# Tuning a nanobody against UreE

A phenylalanine flanked by lysines stands out at this site on urease accessory protein UreE from Cetobacterium. Around it, strands and loops mix hydrophobic side chains with charged ones.

The target sequence, possibly one domain of the protein: MLFEKVLGNIKDIKNKESYEVEKIIIKSDDLEKKILRVESVNGNEYGISLKESGDKLENGSILYDDGSKIIFIETDLEKVLVISPKDMNQMGEIAHFLGNMHTPIKVENGKIYLHYDKYLDNTLKEKKCPFDIEYLKFKKALRHIEHSHGHHGHSHD

The starting nanobody (VHH): QVQLQESGGGSVQAGGSLRLSCVASGSSISKNNMDWYRQAPGKQRELVAGILFNGLKTYGDFVKGRFTISRDNAKNTVYLQMDSLKPEDTAVYYCAALPKGGNFWNRLYWGHGTQVTVSS

Here is the predicted structure of the unmutated complex.
């Protein structure tokens, strides 16, 4: 079966005890894709090929609803480095380092979130940069630190 | 922060029944997606059943009407009724909570697990 559009979000469905619900687990990075093959928790294989330019996958996106059955997506549990730089100078150093490596990240509330990587674990220890290892479900894909088109505030560096 | 405690596991003959309970504290179960997972020795943890914050239920394929998830919001407890048990249902059963909120990520909270053993 091929799904071509997003029908809504599971969070907005009112309780209907008669609904059969099938969950598809995907990696958070796949939320940005419009074409992918997926497998449900039941072992069923499906195709996704989103045709509308405004459609994108989100955690909870409904792909099928016939009035008695819903198929929706949920992001997987992922191992995450949560970096807590000691000060703004270290934040700048680490963010620049990760940007040069093209590492997708999220910066929020003084912390840097990224997918676990053993090389980065070792590098952070060598740099004496505090971090924790956490297991999280992301609702959005991580982005490269240089994600924007880049030159708005820069003329020459 | 959610704390979860499972109970109701034990040994049973094939074809028998067990009822698992998961008592939550620190958050209302109605503000969480609540799941039962299981893990047999040497296997990965797999979804058995879930009840979403809005009451929608999901089941793993192998369940096929044998198990029923339910909740009692007043007791802050989620149940798994397991009927027609088979030896392959032998596993540690875990309760898990995923908070409804959060803009970018959520942490999954786990109970300690309860052993279910089904003998032939």
């Amino acid at each position: 079966m091929l799904f071509e559009k997003v029908l809504g979000n599971i969070k907005d469905i009112k309780n209907k005890e008669s609904y059969e619900v099938e969950k598809i687990i995907i990696k958070s990075d796949d939320l940005e894709k419009k074409i992918l093959r997926v497998e449900s928790v039941n072992g069923n294989e499906y195709g996704i090929s989103l045709k509308e330019s405004g459609d994108k996958l989100e955690n909870g996106s409904i792909l099928y609803d016939d009035g008695s059955k819903i198929i929706f997506i949920e992001t997987d549990l992922e191992k995450v480095l949560v970096i807590s730089p000691k000060d703004m100078n270290q934040m700048g150093e680490i963010a620049h380092f990760l940007g040069n490596m093209h590492t997708p990240i999220k910066v929020e509330n003084g912390k840097i979130y990224l997918h676990y990587d053993k090389y980065l674990d070792n590098t952070l220890k060598e740099k004496k940069c505090p971090f924790d290892i956490e297991y999280l479900k992301f609702k959005k894909a991580l982005r490269h630190i240089e994600h924007s088109h880049g030159h708005h505030g820069h003329s020459h560096d | 922060q959610v704390q979860l405690q499972e109970s109701g596991g034990g040994s049973v003959q094939a074809g028998g029944s067990l009822r698992l309970s998961c008592v939550a504290s620190g958050s209302s179960i109605s503000k969480n997606n609540m799941d039962w997972y299981r893990q047999a020795p040497g296997k990965q943890r797999e979804l058995v059943a879930g009840i979403l914050f809005n009451g929608l239920k999901t089941y793993g394929d192998f369940v096929k009407g044998r198990f029923t998830i339910s909740r009692d919001n007043a007791k802050n407890t989620v149940y798994l009724q397991m009927d027609s048990l088979k030896p392959e249902d032998t596993a540690v059963y875990y309760c898990a909570a995923l908070p409804k909120g959060g803009n970018f990520w959520n942490r999954l909270y786990w109970g300690h697990g309860t052993q279910v053993t089904v003998s032939s």

Every structure and binding outcome here is computed, not measured. Numbering runs sequentially along each chain and follows no antibody scheme. Each mutant is built on and compared with the current lead, the best design so far.

1. What does N103S/W105Y do in CDR3, the nanobody's third binding loop? Predicted affinity rises, and this mutant becomes the current lead. The tyrosine rests against target Y113, L136 and F138 as the tryptophan did, giving up only E108, which binder F104 now reaches. Position 103 merely grazes the target before and after. A smaller ring seems sufficient for this hydrophobic patch, though neither mutation can be credited alone.

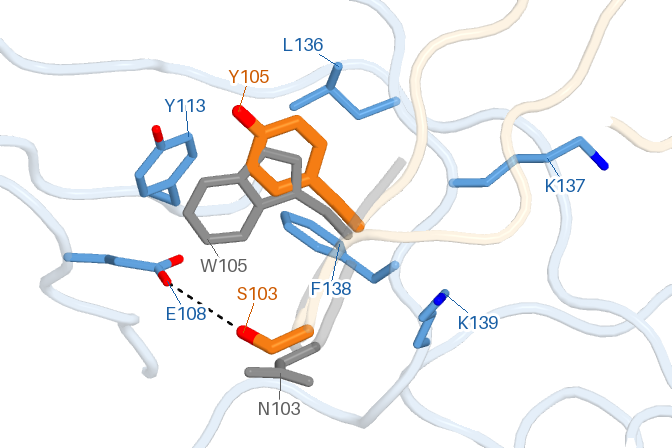
N103S/W105Y near target E108, Y113, L136 and F138, with old side chains gray, new ones orange and target residues blue. Each close-up shows one of several predicted models, with close polar atoms joined by dashes; a bond that most other predictions lack is treated as absent in the text.

2. How does F104Y fare in the same loop? The predicted effect is negative, so the current lead stands. Tyrosine keeps the backbone hydrogen bond to target K139 and the contact with K106, but trades E108 for K140. The added hydroxyl may push the ring into a less suitable position.

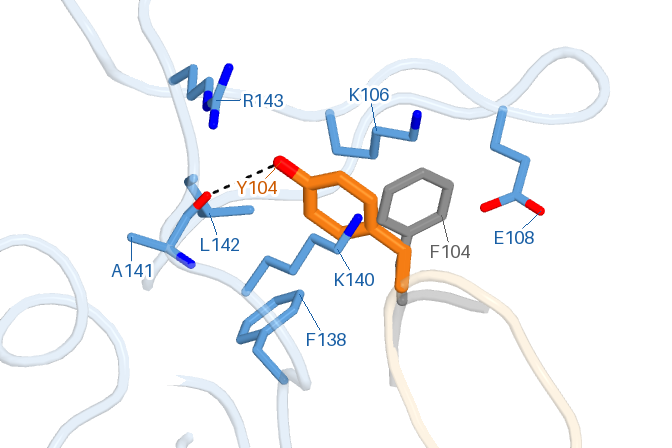
F104Y near target K106, E108, F138 and K140.

3. What about the CDR3 pair L98M/F104L? It is expected to hurt and is dropped. Methionine only brushes target K137, where L98 sat snugly. Leucine at 104 keeps target K106 and E108 and adds Y113 and F138, while the binder's CDR2 loses packing on target I10 and K16. Either mutation could be responsible.

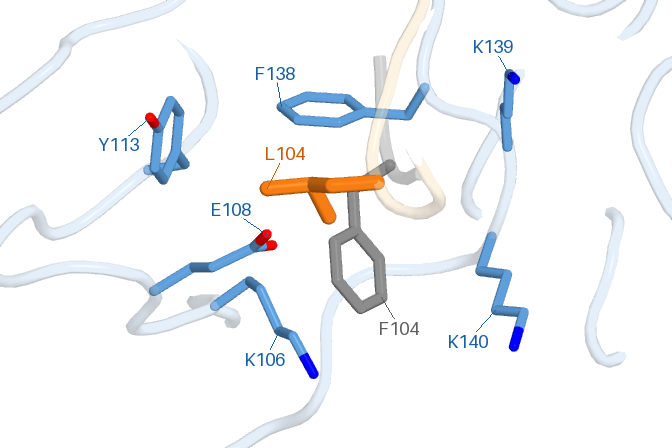
F104L near target K106, E108, Y113 and F138.

4. What happens with T58Y/N106F, in CDR2 and CDR3? Predicted affinity stays about level, and the current lead is kept. Position 58 leaves target V21 to hydrogen bond with K23. F106 retains the backbone bond to target K137 and lays its ring against K137 and K139. Losses elsewhere, including binder G101's bond to K139, may offset these gains.

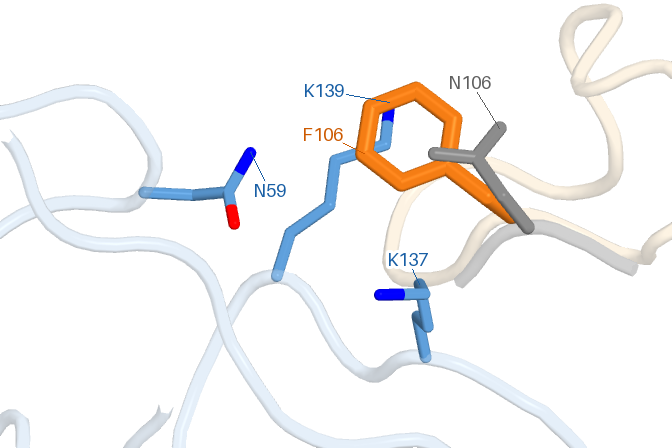
N106F near target N59, K137 and K139.

5. How does the interface respond to F104H? By the model, this mutant is far less likely to bind, and it is discarded. Histidine holds on to target K106 and the K139 backbone but loses E108, and the salt bridge from binder K64 to target E20 disappears. A smaller, more polar ring probably covers the carbon stems of lysine and glutamate less well than phenylalanine does.

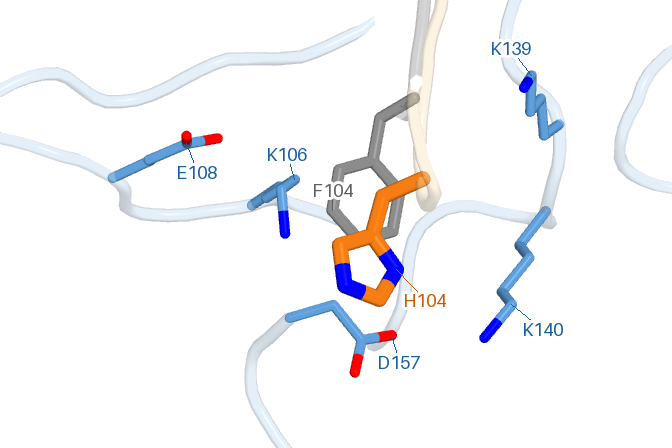
F104H near target K106, E108, K139 and K140.

6. What comes of P99A in CDR3? The predicted effect is positive, and the mutation joins N103S/W105Y in the current lead. Neither proline nor alanine makes lasting contact with the target. Elsewhere, binder S103 and D61 gain hydrogen bonds to target E108 and N42, and binder L56 regains target Y19. Removing proline's backbone constraint may let the loop settle differently. The K64 salt bridge is lost here too, which suggests it is dispensable.

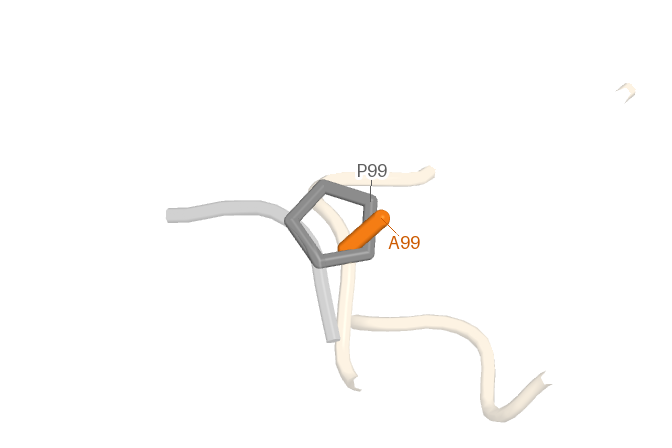
P99A, with no target residue close enough to draw.

7. Does S28I/F53A, in CDR1 and CDR2, change anything? The predicted effect is roughly neutral, and the pair is not adopted. Position 28 has no stable target contact in either form. Alanine at 53 gives up the ring's packing on target K11, so that contact appears to matter little.

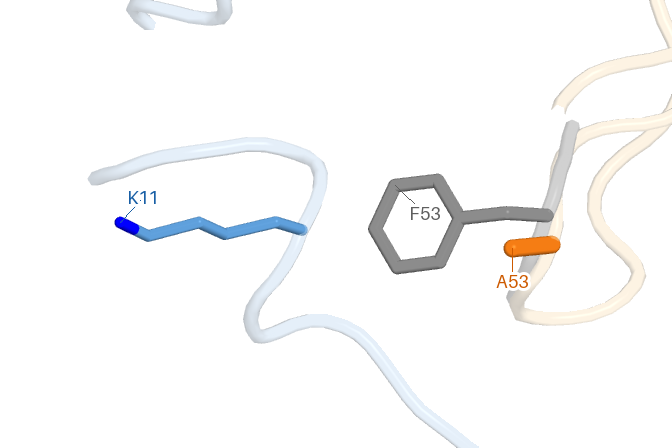
F53A near target K11.

8. Where does K57R/F104L, in CDR2 and CDR3, leave the design? Predicted affinity falls, so the current lead remains. Position 57 only skims the target with either side chain. Leucine at 104 keeps target K106, E108 and Y113 but misses F138, which phenylalanine reaches in the current lead. Both mutants containing F104L fare worse, hinting that the ring matters, although neither isolates it.

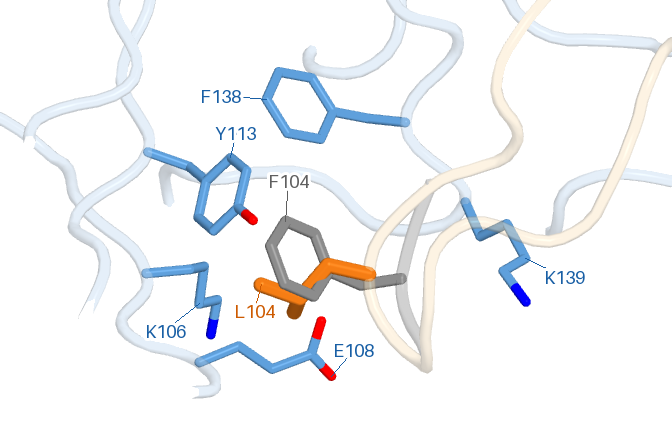
F104L near target K106, E108, Y113, F138 and K139.

9. What is the effect of R107Y in CDR3? It is expected to hurt badly and is rejected. Arginine forms a salt bridge with target E134 and leans on L136. Tyrosine still touches both and even hydrogen bonds to E134, so the missing positive charge is the likely cause.

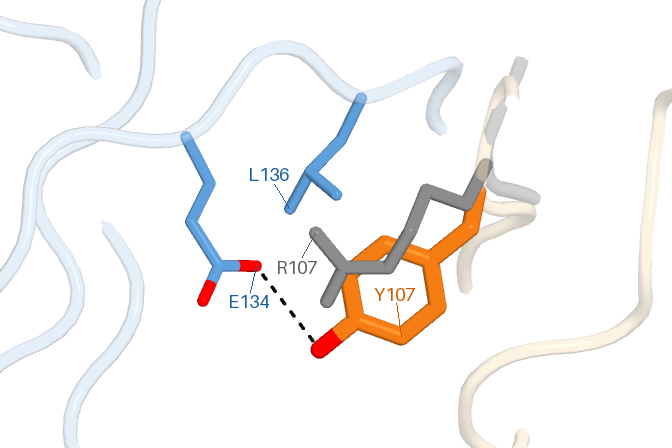
R107Y near target E134 and L136.

10. How does T58Y/N106F behave with P99A in place? Predicted affinity again hardly moves, and the current lead stays. Y58 exchanges threonine's hydrogen bond to the target V21 backbone for one to K23. F106 makes the same contacts with target K137 and K139 as asparagine, while binder K100 comes near the like-charged K139. The changes seem to balance out.

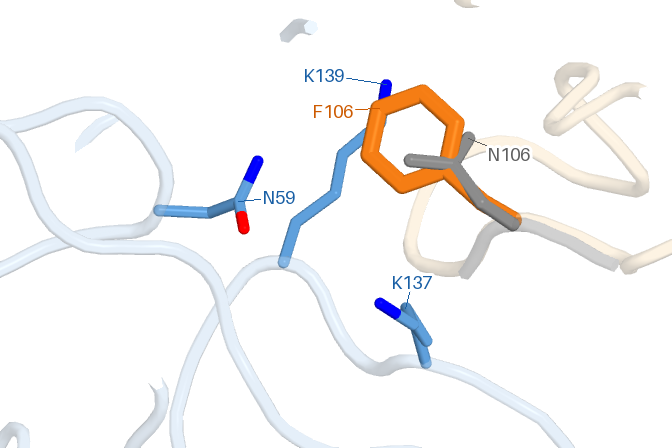
N106F beside target N59, K137 and K139.

11. What does Y59D do in CDR2? The model makes this mutant less likely to bind, and it is set aside. Tyrosine lightly touches target V21 and N42, and aspartate only N42. Nearby, binder D61 loses its hydrogen bond to N42, perhaps because a second negative charge disturbs this stretch of the nanobody.

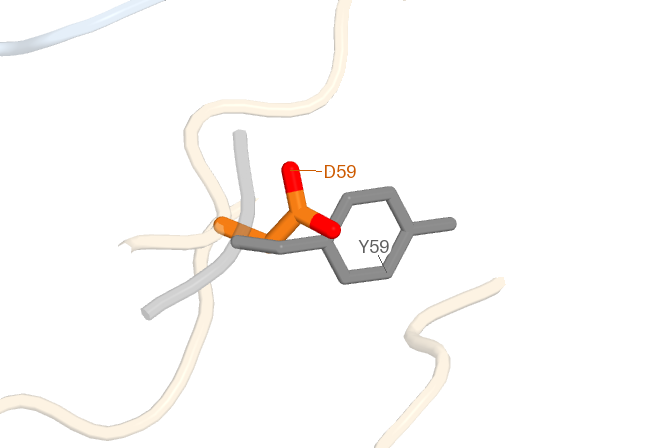
Y59D, with no target residue close enough to draw.

12. And K57I/N106F, spanning CDR2 and CDR3? The predicted effect is about nil, leaving the current lead in place. Position 57 remains at the fringe of the interface, and F106 preserves the backbone bond to target K137. That bond needs no particular side chain, which may explain why every mutant with N106F comes out level.

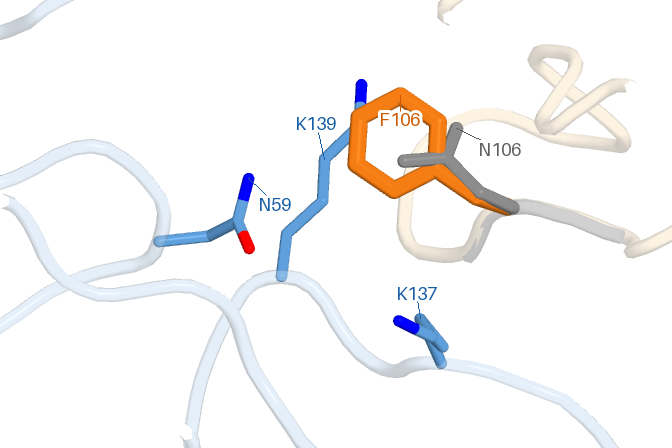
N106F with target N59, K137 and K139.

13. What follows from G102Y/R107L in CDR3? Predicted affinity falls steeply, and neither mutation is kept. Y102 gains a backbone hydrogen bond to target K139, but leucine at 107 loses both the E134 salt bridge and the L136 contact. CDR2 also sheds packing on target I10, I13 and Y19. The result fits a need for arginine's charge, though G102Y may share the blame.

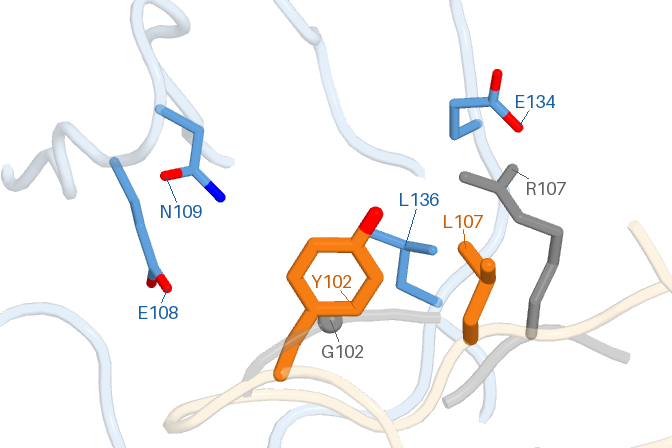
G102Y/R107L near target E108, N109, E134 and L136.

14. How does L98G play out near the start of CDR3? The predicted effect is strongly negative, so leucine stays. Glycine has no side chain to lay against target K137, and binder R107 loses its packing on target L136. Leucine probably both covers the lysine's hydrocarbon stem and steadies the loop.

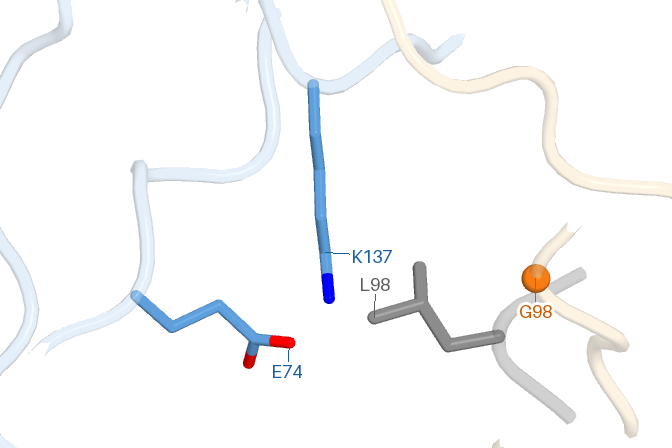
L98G near target E74 and K137.

15. What does G55P bring to CDR2? It is expected to hurt and is not carried forward. Proline meets target N15, where glycine had no stable contact, but binder D61 loses its hydrogen bond to target N42. The contacts alone explain little; the loop may need a backbone shape that proline cannot adopt.

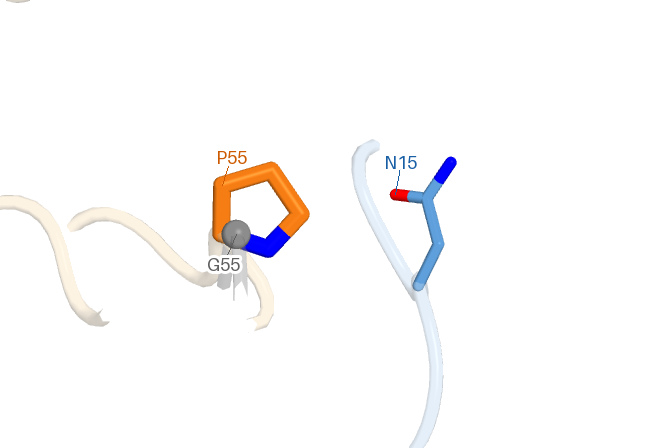
G55P near target N15.

The best design overall is P99A/N103S/W105Y. By the model, it is far more likely to bind than the starting nanobody, and its interface is predicted with confidence.

The final sequence: QVQLQESGGGSVQAGGSLRLSCVASGSSISKNNMDWYRQAPGKQRELVAGILFNGLKTYGDFVKGRFTISRDNAKNTVYLQMDSLKPEDTAVYYCAALAKGGSFYNRLYWGHGTQVTVSS

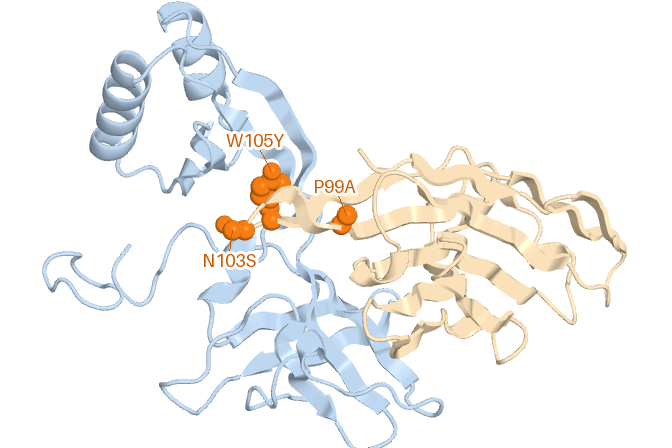
The whole final complex, with the target pale blue, the binder pale orange and the P99A/N103S/W105Y side chains as orange spheres.

So what does this target want from a binder? The predictions favor a CDR3 whose backbone pairs with target K139 and K137 through positions 104 and 106. Around that pairing, they prefer leucine at 98 against target K137, phenylalanine at 104 against K106, E108, Y113 and F138, and arginine at 107 opposite E134. Tyrosine at 105, tested together with serine at 103, suits the hydrophobic patch, and alanine is favored over proline at 99.

A second modelled patch places binder L52 and L56 on hydrophobic target residues around I10, with binder N54 bonding to the target backbone, though no mutant tests these positions. Binder positions 28, 53, 57, 58 and 106 look tolerant, but extra bulk brings no predicted gain. The predictions argue most strongly against removing the charge at 107, stripping the side chain from 98 or putting histidine at 104. They also disfavor tyrosine and probably leucine at 104, aspartate at 59 and proline at 55.